# Fitting a helical minibinder to a head-tail connector protein

A tryptophan, flanked by leucines, stands out on the binding surface of our target, a head-tail connector protein from Sutterellaceae. The binder has 84 residues, forming two helices joined by a loop.

Target: MSDYKSNPLVSVKELCDYVRCEPGIDDDLLSSLALAATGQCQHYVTREELTVGGTDGGKFPAITEPQFAQIQLWIKAHVAYWYNHRESAGQKLEIQPSVKYLLDSVRTYD

Starting binder: SEKELEERLKRLERELRWSETAISKVKKAMRNTEKMLKSGYISEEFFEMIMEELKDYLEWLKKTKREIREEIKEVKRQLKEVRS

All interfaces here are computer-generated, and all binding effects are predicted from them rather than measured. Mutations always refer to the binder, and each design is compared with the baseline, the best design so far.

## Along the two helices

Is the predicted effect of K25E on affinity positive, negative, or null?

Result: Negative. On helix 1, the binder's K25 lies against target S6 and hydrogen-bonds to its backbone. With glutamate, no reliable binding arrangement emerges. A negative charge may be unwelcome on this acid-rich target.

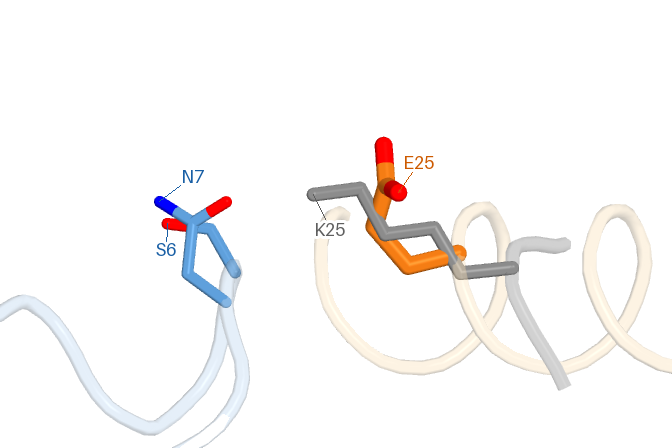
K25E near target S6 and N7, with the old side chain gray, the new one orange and target residues blue. Here and below, any dashes link polar atoms that lie close in one sampled model; the description keeps to bonds found in a majority of the models.

Is L54M worth synthesizing if your goal is tighter binding?

Result: No, it is predicted to bind worse. The binder's L54, on helix 2, rests on target A36, whereas the methionine design cannot be placed with confidence. A longer, more flexible chain may fit that spot less neatly.

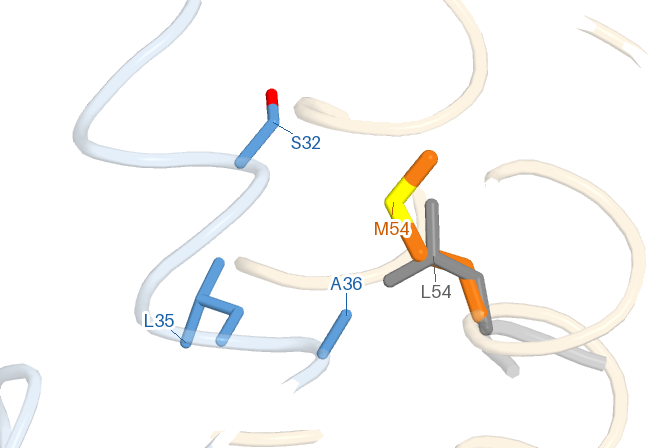
L54M beside target S32, L35 and A36.

Would E15D/K25R/A29E/I42L bind more weakly than the baseline, or more strongly?

Result: More weakly, by prediction. Binder E15 and K25 originally hydrogen-bond to target Y4 and S6, binder A29 meets target S32, and the loop's I42 grazes target R86. The new contacts are uncertain. Glutamate may crowd the alanine's place, but no single mutation can be blamed.

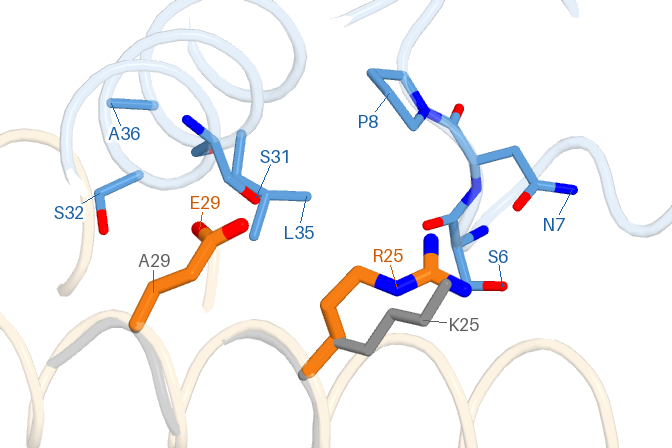
K25R and A29E overlaid on the baseline pose, near target S6, N7, S32 and L35.

Is binding diminished in E15M/E45K/F46Q/Y57T?

Result: Yes, predicted binding is diminished, and the pose is unclear. In the baseline, binder F46 nestles among target L29, L33, W82 and R86, while binder Y57 hydrogen-bonds to target Q42 and the K5 backbone. Losing both helix 2 rings plausibly costs packing, although the replaced glutamates also had partners, target Y4 and A89.

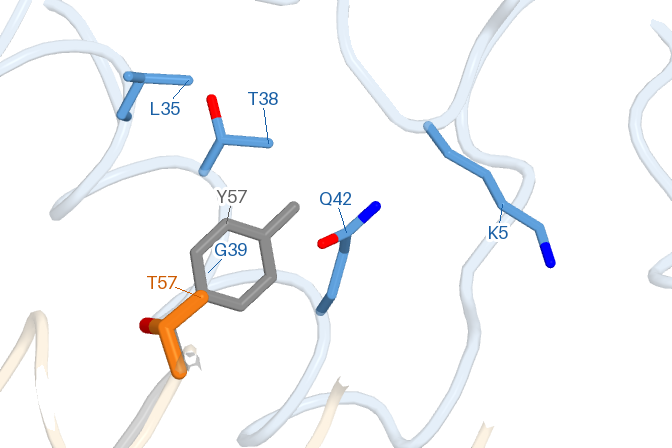
Y57T overlaid on the baseline pose, near target K5, G39 and Q42.

True or false: A29P would boost affinity.

Result: False; computed affinity goes down. The binder's A29 sits against target S32, and proline leaves no dependable pose. Lacking a backbone amide hydrogen, proline probably distorts helix 1.

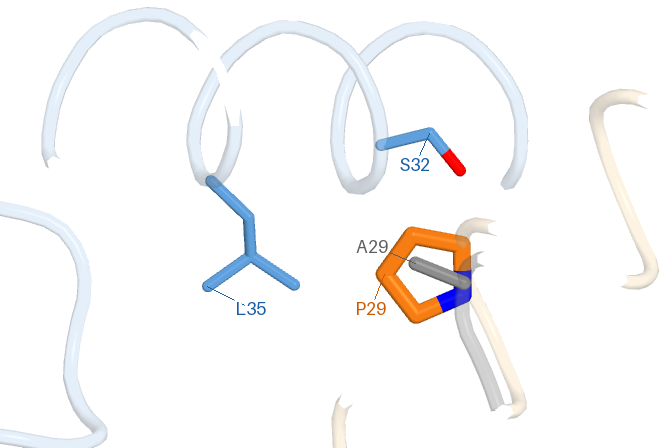
A29P overlaid on the baseline pose, beside target S32 and L35.

Would K25Q hurt the binder's grip?

Result: No, it is predicted to improve it greatly, and this design becomes the baseline. Glutamine still touches target S6 but gives up lysine's hydrogen bond. Elsewhere, binder W18 and F46 lose some packing, and binder E15 approaches the like-charged target E48. These contacts do not explain the gain, though a neutral side chain may suit this position better than either charge.

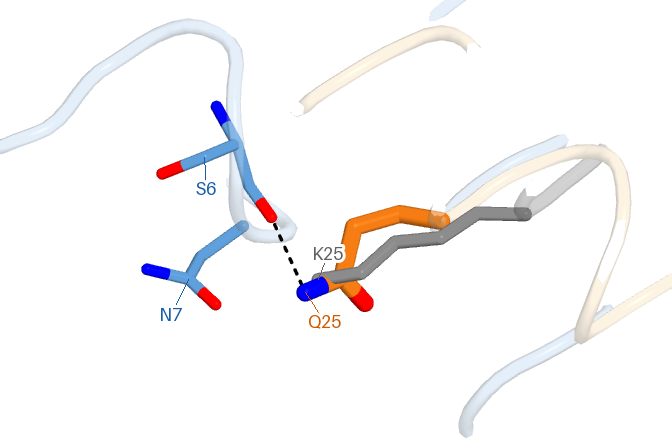
K25Q beside target S6 and N7.

## The central face and the connecting loop

Is the predicted effect of M36I positive, negative, or null?

Result: Negative. Both side chains, late in helix 1, lie against target D28 and L29, and binder I42 and F46 even gain contacts with target L29 and L33. The contacts leave the loss unexplained; isoleucine's branch near the backbone may suit the helix less well.

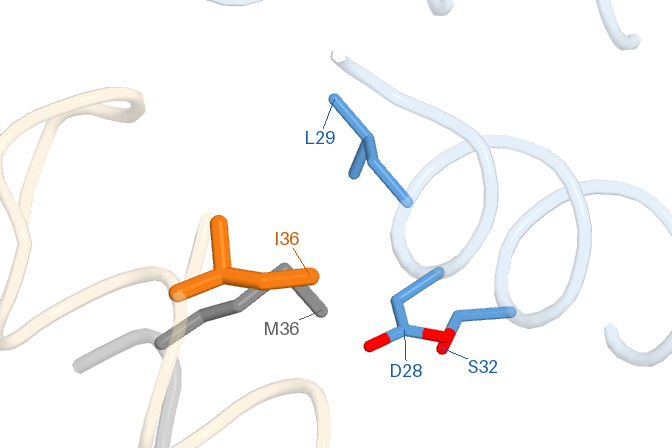
M36I beside target D28, L29 and S32.

Is W18Y/A29P/F46R/Y57F worth making for tighter binding?

Result: No, it is expected to bind far worse. The original residues touch target M1 and Y4, S32, W82 and R86, and the stretch from L35 to Q42, respectively. No convincing complex remains. A helical proline, a charge in a greasy patch or a missing hydroxyl could each contribute, but the mutations cannot be judged separately.

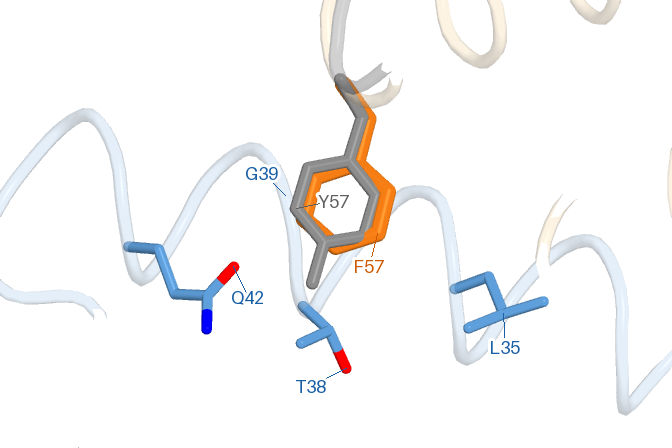
Y57F overlaid on the baseline pose, near target L35, T38, G39 and Q42.

Would L54F bind more weakly or more strongly than the baseline?

Result: Far more weakly, as modelled. Binder L54 now fits against target L35 and A36, and phenylalanine yields no trustworthy pose. Together with the methionine result, this suggests a space shaped for leucine, where being hydrophobic is not enough.

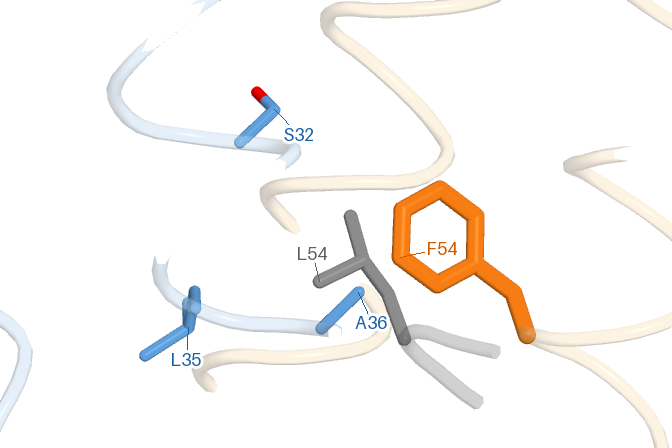
L54F beside target S32, L35 and A36.

Is binding diminished in A29T/N32Y/I50Y/Y57H?

Result: Yes, predicted binding falls sharply. Binder A29, N32 and I50 lie against target S32, D28 and L33, and all three grow larger, while histidine shortens the ring reaching target Q42. Crowding is a reasonable guess, but the new arrangement is unresolved.

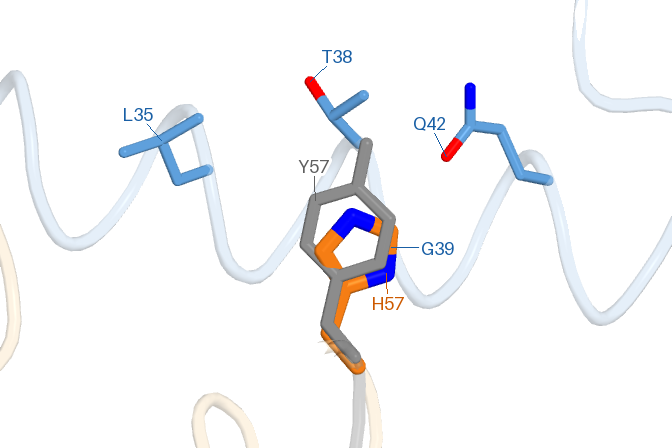
Y57H overlaid on the baseline pose, near target L35, T38, G39 and Q42.

True or false: Y41R would raise affinity.

Result: False; computed affinity drops steeply. In the binder's loop, Y41 leans on target D26 and hydrogen-bonds to it. Arginine could in principle pair with that aspartate, yet gives no credible pose. The ring's shape and placement may matter more than an opposite charge.

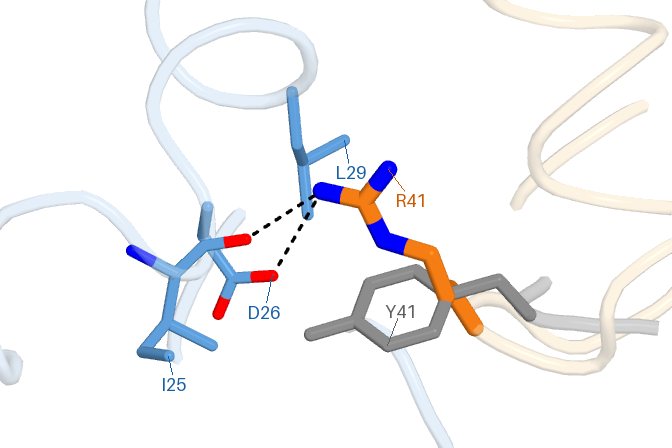
Y41R beside target I25, D26 and L29.

## Around the target's N-terminus, Q42 and E48

Would W18Q hurt the binder's grip?

Result: No, predicted binding holds about steady, and the baseline stays. On helix 1, tryptophan covers target M1 and Y4. Glutamine instead touches target D3 and K5, hydrogen-bonding to the former, while binder T64 gains a hydrogen bond to target E48. The polar contacts may offset the lost ring.

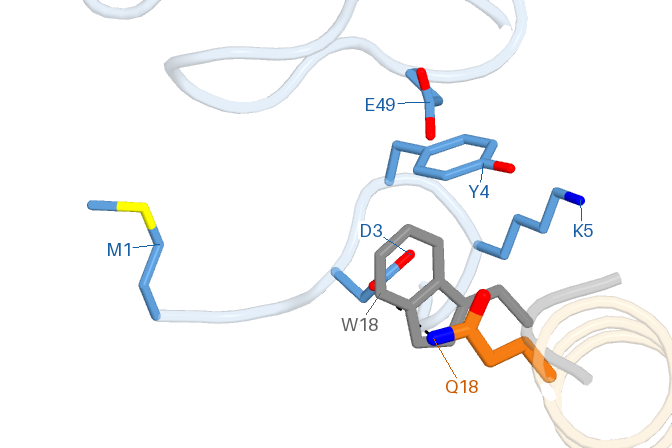
W18Q among target M1, D3, Y4 and K5.

Is the predicted effect of Y57A positive, negative, or null?

Result: Strongly negative. The binder's Y57 spreads across target L35, T38, G39 and Q42 and hydrogen-bonds to that glutamine. With alanine, the binder's placement becomes uncertain. Glycine leaves room on a helix surface, which a ring can probably fill far better than a methyl group.

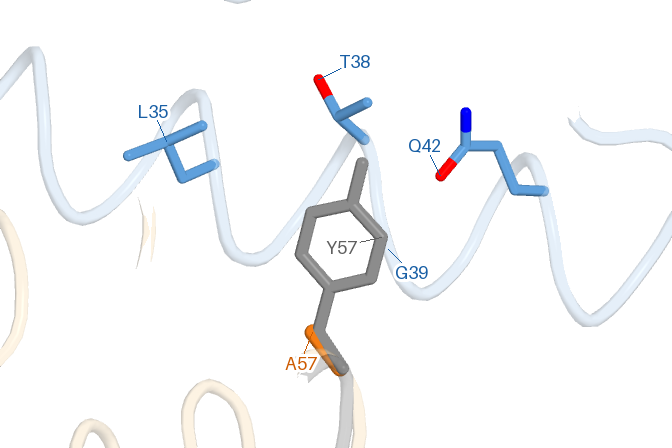
Y57A overlaid on the baseline pose, near target L35, T38, G39 and Q42.

Is W18Y alone worth synthesizing for tighter binding?

Result: Yes, it is predicted to bind far better, and it joins K25Q in the baseline. Tyrosine keeps the contact with target Y4 and trades target M1 for N7, E48 and E49. A slimmer ring with a polar tip may suit this polar surface. The same mutation appeared in a much poorer combination, so a group's result can conceal a useful member.

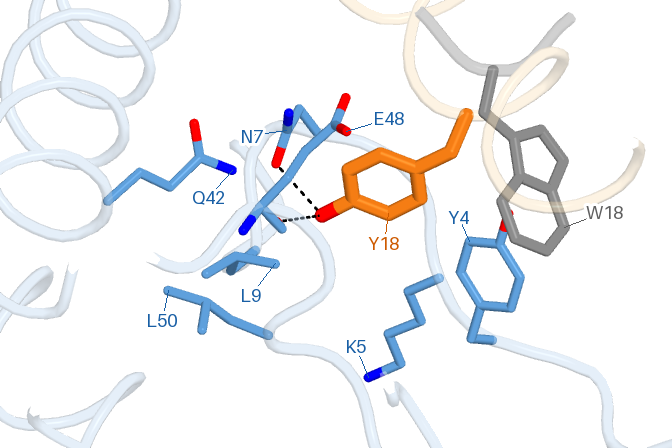
W18Y among target Y4, N7 and E48.

Would E15L/M49F/E53K/T64S bind more weakly or more strongly than the baseline?

Result: More strongly, by prediction, and all four mutations carry forward. On helix 1, binder E15 sits near the like charges of target E48 and D56. Leucine loses a hydrogen bond to the target's G57 backbone but packs against all three residues, presumably easing repulsion.

On helix 2, binder F49 and K53 both gain contact with target W82, offering it an aromatic ring and a long, positively tipped chain. Binder S64 hydrogen-bonds to target E48, which threonine only brushed, and binder R14 gains a salt bridge to target E49. Any of these could contribute.

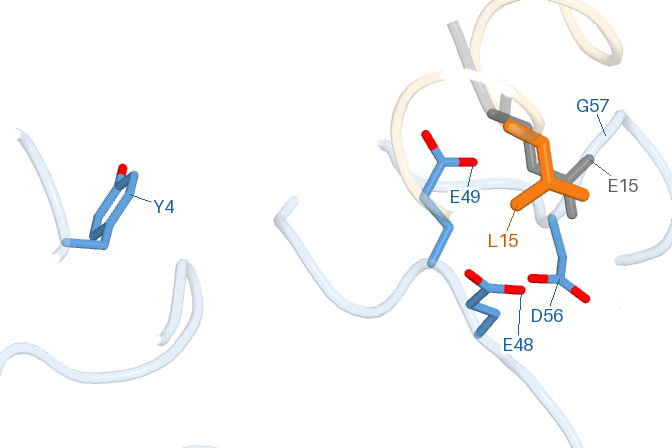
E15L near target E48, E49, D56 and G57.

Is binding diminished in Y18F/Q25N/N32D/I42Q?

Result: Yes, modelled binding is greatly diminished, with no reliable pose. Binder Y18, against target P8, E48 and E49, loses its hydroxyl, and binder I42, against target L29, turns polar. Binder Q25 and N32 make only glancing contact, though the new aspartate could repel target D28. The individual effects remain unknown, and the baseline stands.

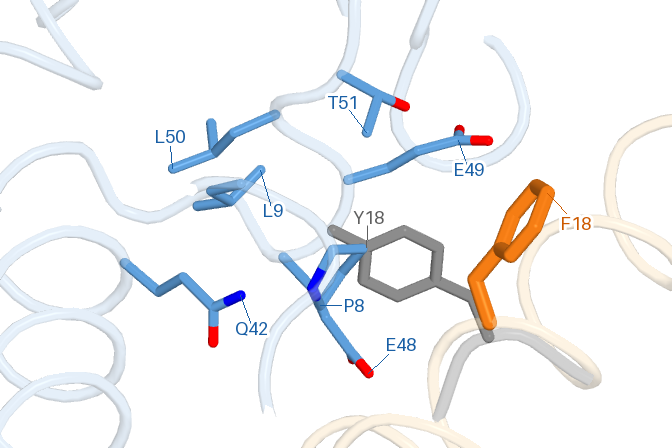
Y18F overlaid on the baseline pose, near target P8, E48 and E49.

## The whole interface

The best design carries E15L/W18Y/K25Q/M49F/E53K/T64S. Its interface is confidently modelled, and it is predicted to bind far better than the start.

Best binder: SEKELEERLKRLERLLRYSETAISQVKKAMRNTEKMLKSGYISEEFFEFIMEKLKDYLEWLKKSKREIREEIKEVKRQLKEVRS

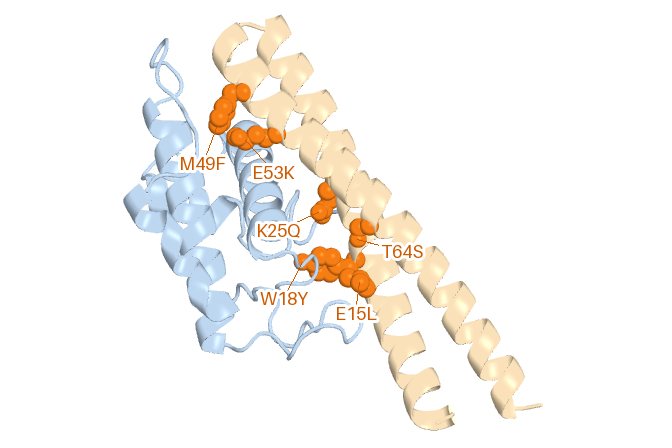
The whole complex, with the target pale blue, the binder pale orange and side chains that differ from the start as orange spheres.

Along the target's central helix, the predictions favor close-fitting binder residues: alanine at 29, methionine at 36, leucine at 54 and tyrosine at 57, with the loop's Y41 reaching target D26. The clearest single gains come from neutral glutamine at binder position 25 and tyrosine at 18.

On evidence from combined mutations only, they also favor binder F46, F49 and K53 around target W82, and uncharged binder L15 and hydrogen-bonding S64 beside target E48.

In the binder, they disfavor glutamate at 25, proline at 29, isoleucine at 36, arginine at 41, longer or bulkier side chains at 54, and loss of the ring at 57.